The target was a PAS domain S-box protein from an Elusimicrobiota bacterium, possibly a single domain of a longer chain. Its site lay between a helical stretch and neighboring strands, with a loop along one edge.

Target sequence: MARLADIEAEDQLPVVMVNSHGLITRVNREFERLFGWTSAEVFGKPLTIIIPPSLREAHQAGFSRLLVTNQPRLLNQPIRLKAVNKAGREFIAEHFIVGERHGGEWFFGATIREVPPR

Starting 75-residue minibinder: QKYLTDAEEDVRTYLVYVFGYGGGGNFNQKELDKLIDKAFPNKKSKKYKKFMKELKKNDPDIDDVLDAFEEAIKQ

Modelled complex:
Amino acid sequence: MARLADIEAEDQLPVVMVNSHGLITRVNREFERLFGWTSAEVFGKPLTIIIPPSLREAHQAGFSRLLVTNQPRLLNQPIRLKAVNKAGREFIAEHFIVGERHGGEWFFGATIREVPPR
Amino acid sequence: QKYLTDAEEDVRTYLVYVFGYGGGGNFNQKELDKLIDKAFPNKKSKKYKKFMKELKKNDPDIDDVLDAFEEAIKQ
Repeated sequence: MARLADIEAEDQLPVVMVNSHGLITRVNREFERLFGWTSAEVFGKPLTIIIPPSLREAHQAGFSRLLVTNQPRLLNQPIRLKAVNKAGREFIAEHFIVGERHGGEWFFGATIREVPPR
Repeated sequence: QKYLTDAEEDVRTYLVYVFGYGGGGNFNQKELDKLIDKAFPNKKSKKYKKFMKELKKNDPDIDDVLDAFEEAIKQ
């Protein structure tokens, strides 16, 4: 079982860290290269900036449900999801999401690796 | 892993967000229907109908939903 600290320490894959409000608290250099955002630009921004606009409501519905139930699904496994970079280019990326509760509050981290096109 | 069309990737990502994060709940059914219509122009197959039946259960399980989705796109 991967730990949140392991995700945060990863420096060979894109990484994003998110708080219980869905706001980005940290990204690494590989994230900046993949998505075209700098760390300064994204700090405190909603995670939805990397989610295609048509899928953002679905993400927020699922995230809100996770916080209400405290029963996250599909963590600690590879999951392919569509993502979008700063320039608006959509692509498929393999996410590996880890979540931990500290002081009754959720914290999340993920590695995000671009899946090469066909 | 099979290659999905862009429309199929939209459906798959939507399903993971809504049913995979915290289980089913309130979501925009009209938006999901639009995505499904784009991904499945042929609505007569038994596998498509089974996928839609799985989606309409009271408490859909994400693993069952994704399995049915993946079977339906093989048509």

The binder's first helix lay across hydrophobic target residues including L55, A58, I79 and L81, with target K82 near one end and R65 and R73 near the other. All structures and binding effects described here came from computation, not experiment. Each candidate carried substitutions in the binder and was compared with the parent, the best design up to that point, which it replaced only if predicted to bind better.

The binder with G23Y+E31Q was predicted to underperform the parent by a wide margin. Loop residue G23 had only grazed target R65 and R73. Y23 made a backbone hydrogen bond to R65, and Q31, in the second helix, bonded to the backbone of target S54. However, binder G24 lost its bond to R65, and Y21 its backbone bond to R73. Glycine permits conformations that other residues resist, so tyrosine may have distorted the loop.

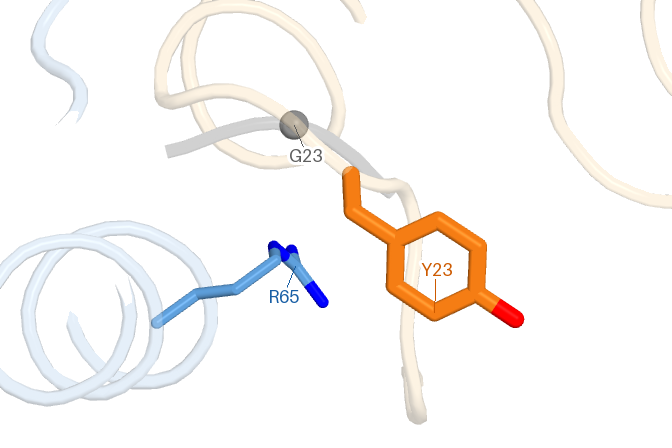
G23Y beside target R65, with the old side chain in gray, the new one in orange and target residues in blue. Only one of the repeated predictions is pictured each time, with dashes for its possible hydrogen bonds; the description keeps to bonds found in a majority of the models.

When D10Y+Y17R was tried, modelled binding dropped sharply. In the first helix, D10 had formed a salt bridge with target K82, and Y17 had nestled among target I51, A58, H59 and L81. The candidate could not be placed reliably on the target. Removing an ion pair and putting a charge into a largely nonpolar pocket were both plausible causes.

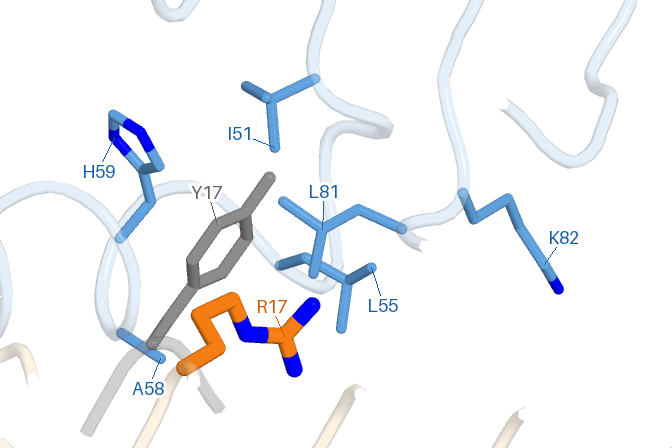
Y17R with target I51, L55, A58, H59, L81 and K82.

With Y3L+D63L, the target was expected to be held about as tightly as before. Near the binder's N-terminus, leucine rested against target R118 as tyrosine had, while position 63, in the fourth helix, still only brushed target L74. An aromatic ring seemed unnecessary at position 3.

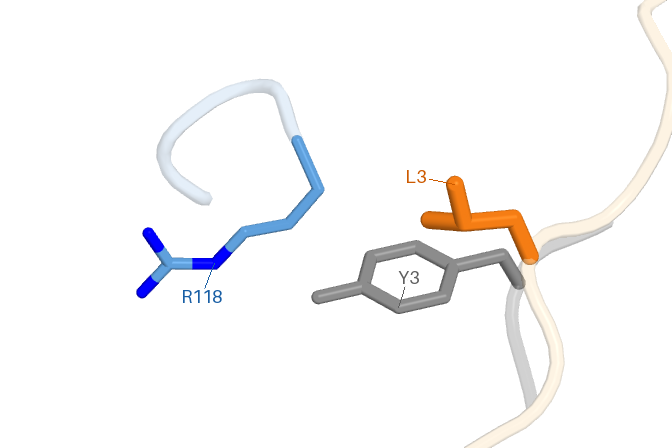
Y3L beside target R118.

For E9W+L35Q, predicted binding was essentially unaffected. In the first helix, W9 kept the glutamate's contact with target I92 and added R80, although binder Y17 lost its packing against target L81. Position 35, in the second helix, exchanged a glancing contact with target L55 for one with S54. The larger surface of tryptophan brought no evident net benefit.

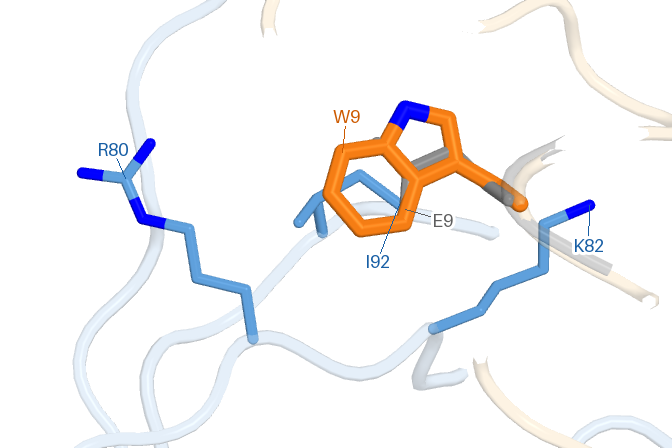
E9W with target R80, K82 and I92.

The variant T13S+G20Q gave a loss of predicted affinity. S13 preserved the hydrogen bond to the backbone of target K82 but, lacking threonine's methyl group, no longer packed against target L55 and L81. At the end of the same helix, Q20 reached target L74 and bonded to the backbone of R73, while binder Y21 and G24 lost their backbone bonds. Either the missing methyl or this rearrangement could have been responsible.

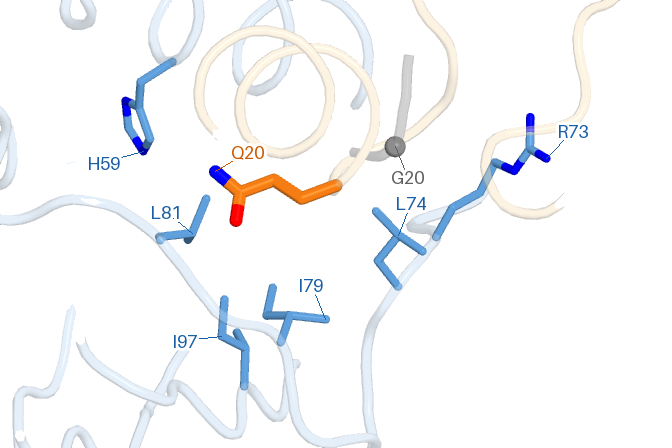
G20Q with target H59, R73, L74, I79, L81 and I97.

Taken as a pair, Y14F+Y17F was predicted to bind more tightly than the parent. F14 stayed against target L55 and A58, and F17 kept the pocket formed by target I51, A58, H59 and L81 while also touching L55. Burying a hydroxyl without a hydrogen-bond partner is costly, so phenylalanine probably suited these surroundings better, though neither substitution was tested separately. This candidate became the parent.

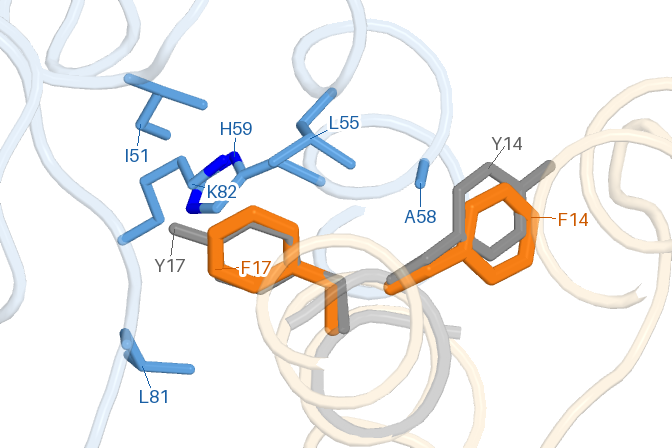
Y14F and Y17F with target I51, L55, A58, H59, L81 and K82.

The binder with K2I+L35F outbound this parent in the prediction. L35 had scarcely reached target L55, whereas F35 packed against both S54 and L55, extending the hydrophobic contact from the second helix. I2 only skimmed target R80, where lysine had made no lasting contact. F35 therefore seemed the likelier contributor, but both substitutions passed together into the new parent.

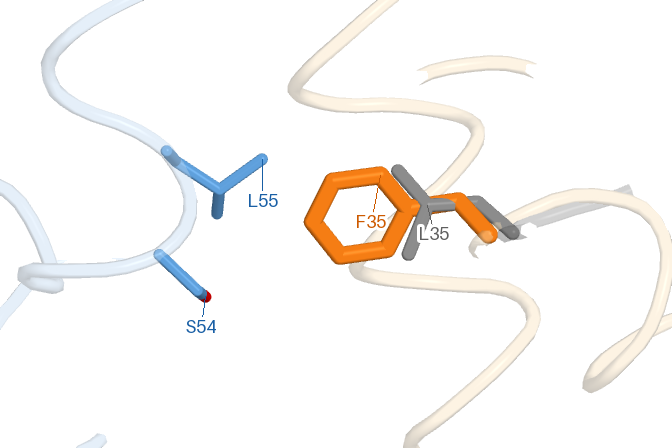
L35F beside target S54 and L55.

When I2Y+V16I was tried, modelled binding held steady. Y2 made no persistent contact. In the first helix, I16 retained valine's packing against target I79 and L81 and added L74, suggesting room for a slightly larger aliphatic group but little reward for it.

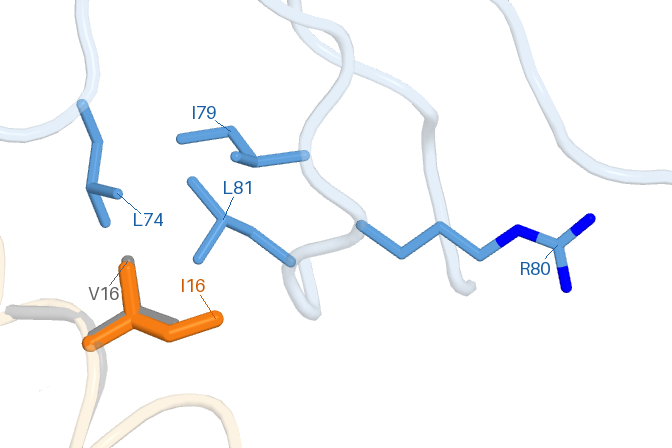
V16I with target L74, I79, R80 and L81.

With L4M+Q29K, the predicted hold on the target was about equally tight. M4 gave up leucine's faint contact with target R80, and neither residue at position 29, in the second helix, engaged the target steadily. Both positions appeared peripheral.

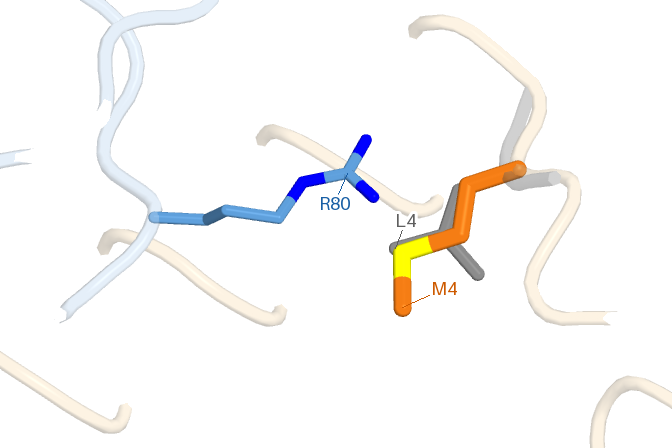
L4M near target R80.

For D10L+V16F, predicted binding suffered badly. L10 packed against target L55 and K82 but could not form the aspartate's salt bridge. F16 added target L74 and I97 to valine's contacts, while binder D6 and Y21 lost backbone bonds to target K82 and R73, respectively. The extra nonpolar contact apparently failed to repay the lost polar interactions, and the bulky ring may itself have displaced the helix.

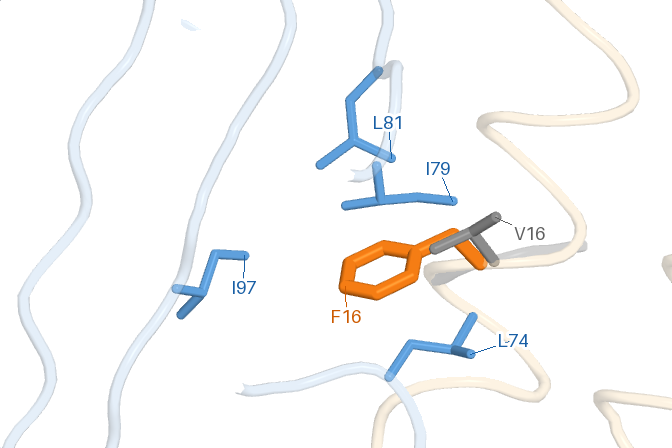
V16F with target L74, I79, L81 and I97.

The variant D10Y+G25Q showed a large loss of predicted affinity and had no dependable bound arrangement. It removed D10's salt bridge to target K82 and a loop glycine that had lightly touched target R65. Every replacement of D10 had fared very poorly, which suggested that its charge mattered despite the nearby target E90, although each came with another substitution.

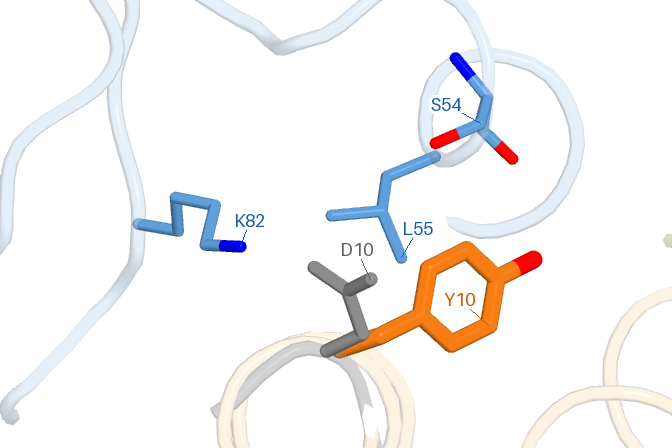
D10Y, with the variant laid onto the earlier design's pose, beside target S54, L55 and K82.

Taken together, Y21L+E31A seemed likely, by computation, to bind about as tightly as the parent. At the end of the first helix, L21 lost tyrosine's hydrogen bond to target H59 and its packing against H59 and F63, but kept target G62 and the backbone bond to R73. A31 removed a negative charge near target E57. Either the ring was dispensable or relief of that repulsion offset its loss.

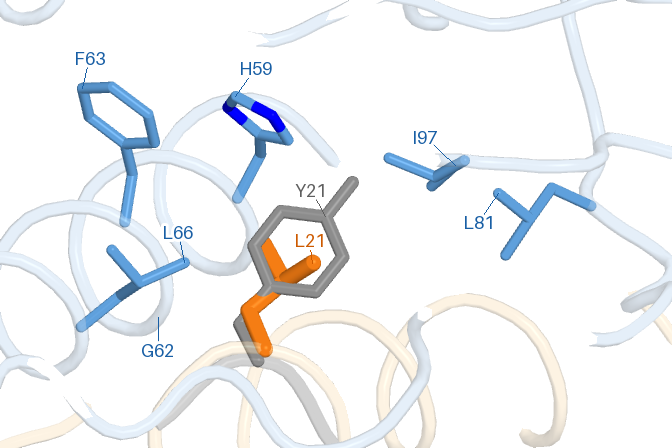
Y21L with target H59, G62, F63, L66, L81 and I97.

The binder with N26D+F27Y matched the parent in predicted binding. Both loop positions made only marginal contact with target A61 before and after, so the added charge and hydroxyl probably had little to interact with.

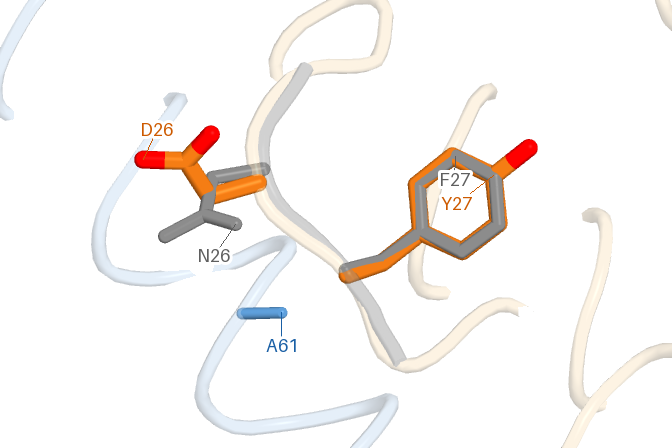
N26D and F27Y near target A61.

When L4M+D6S was tried, computed binding stayed level. M4 again made no lasting contact. Early in the first helix, S6 kept the backbone bond to target K82 and replaced the salt bridge with a hydrogen bond, also removing a like charge near target E90. A neutral polar group thus appeared sufficient here.

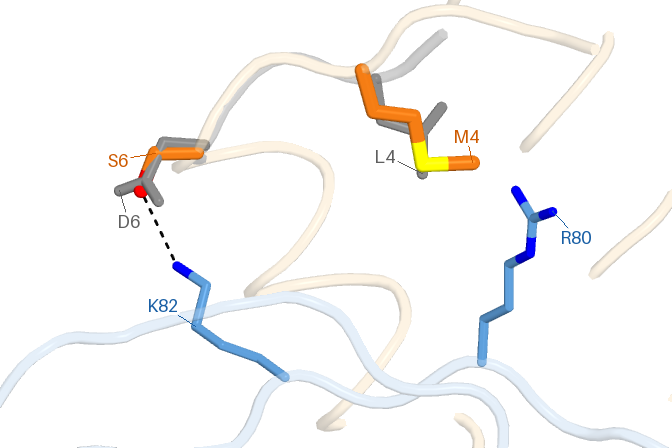
D6S and L4M with target R80 and K82.

With G22I+F27R, the target was expected to be held far more weakly. G22 had sat lightly against target G62, R65, L66, T69 and Q71. I22 packed against R65 and L66, but R27 lost the slight contact with target A61, and binder N28 lost its hydrogen bond to target E57. A branched side chain may have been incompatible with the loop's shape, though R27 could also have disturbed it.

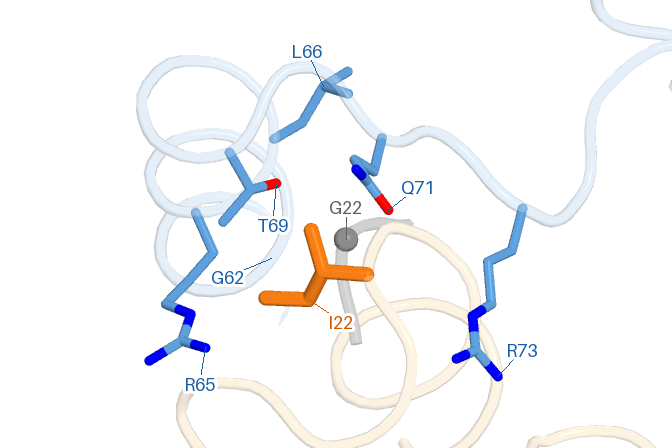
G22I with target G62, R65, L66, T69, Q71 and R73.

For Y3W+V18L, predicted binding suffered. W3 still lay against target R118. In the first helix, V18 had packed against target A58, but L18 only grazed A58, A61 and G62, and binder N28 again lost its bond to target E57. Compact valine probably fitted this close approach between helices better, although a cost from tryptophan was not excluded.

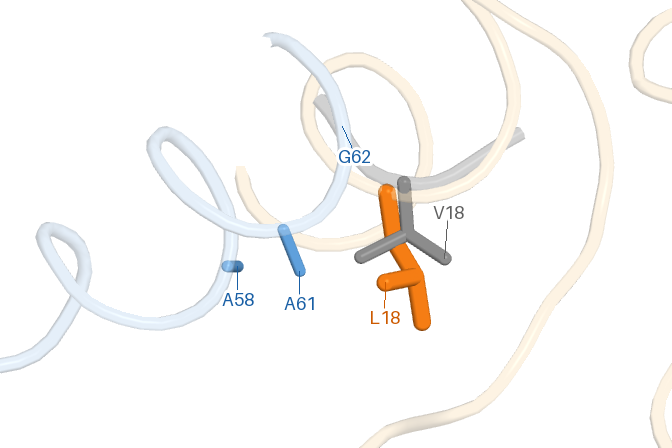
V18L with target A58, A61 and G62.

The variant Y3Q+Y21S lost predicted affinity. Q3 maintained the contact with target R118. S21 gave up tyrosine's contacts with target H59, F63 and R73, instead bonding to G62 and T69 and touching R65 and L66. Since leucine had been tolerated, position 21 may have needed nonpolar bulk more than a ring, but Q3 could have shared the cost.

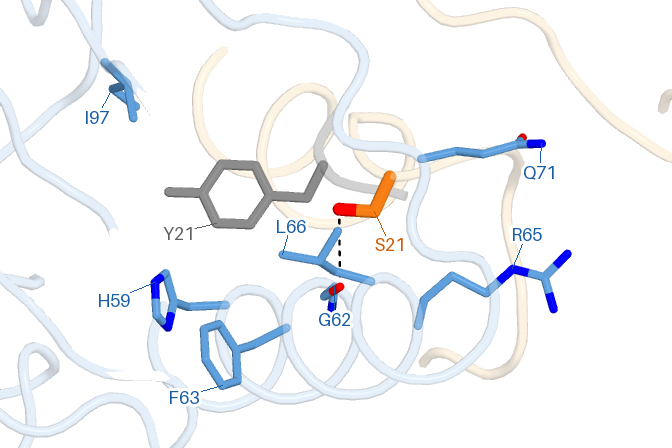
Y21S with target H59, G62, F63, R65, L66, Q71 and I97.

Taken as a pair, F17H+G22F was predicted to bind much less tightly than the parent. The smaller, more polar H17 stayed against target I51, A58 and H59 but lost L81. F22 pressed against target G62, F63, L66 and F108, while binder Y21 lost its packing on H59 and G62. The candidate probably both weakened the central pocket and crowded the end of the helix.

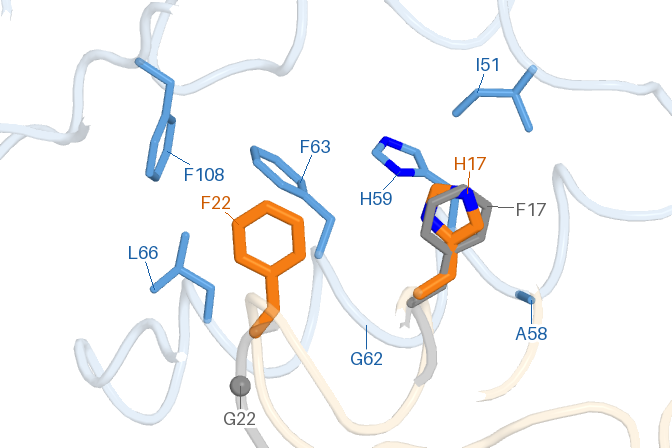
F17H and G22F with target I51, A58, H59, G62, F63, L66 and F108.

The binder with T13Y+G24E fell far short of the parent in predicted binding. T13 had fitted against target L55 and L81 while bonding to the K82 backbone, and loop residue G24 had brushed target R65. No trustworthy placement emerged, so crowding by tyrosine and the loss of another loop glycine remained only possible explanations.

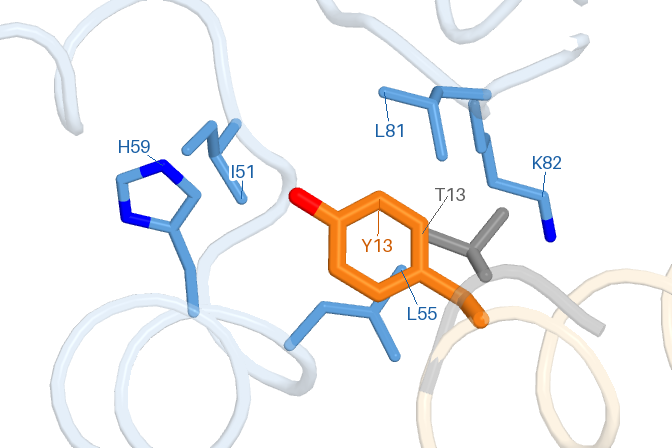
T13Y with target I51, L55, H59, L81 and K82.

The best design overall carried K2I+Y14F+Y17F+L35F. It was predicted to bind better than the starting design, with a confidently modelled interface.

Final sequence: QIYLTDAEEDVRTFLVFVFGYGGGGNFNQKELDKFIDKAFPNKKSKKYKKFMKELKKNDPDIDDVLDAFEEAIKQ

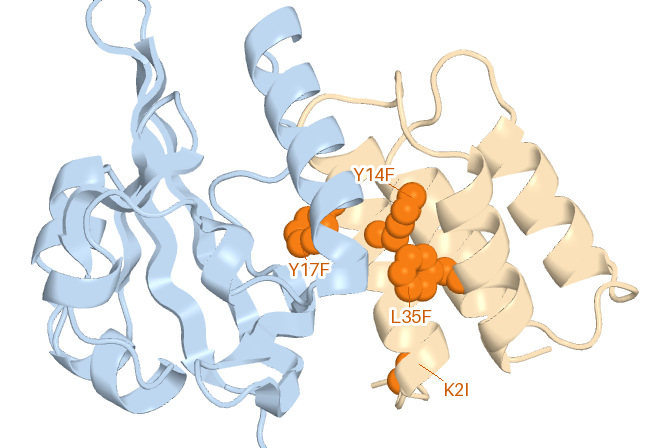
The final complex, with the target in pale blue, the binder in pale orange and side chains differing from the start as orange spheres.

Although paired substitutions left individual contributions uncertain, the predictions favored a closely fitted hydrophobic face on the binder's first helix. Phenylalanines at binder positions 14 and 17 covered target L55, A58 and the pocket beside I51, H59 and L81, supported by F35 against target S54 and L55. Around them, the preferred binder residues were valine or isoleucine at 16, valine at 18, and tyrosine or leucine at 21. Target K82 was best served by aspartate at binder position 10, threonine at 13, and aspartate or serine at 6.

The predictions argued against removing the charge of binder D10, putting arginine or histidine at 17, resizing T13, introducing a ring at 16, or replacing the loop glycines from 22 to 25. They favored filling the nonpolar center while preserving the polar contacts and loop shape at its edges.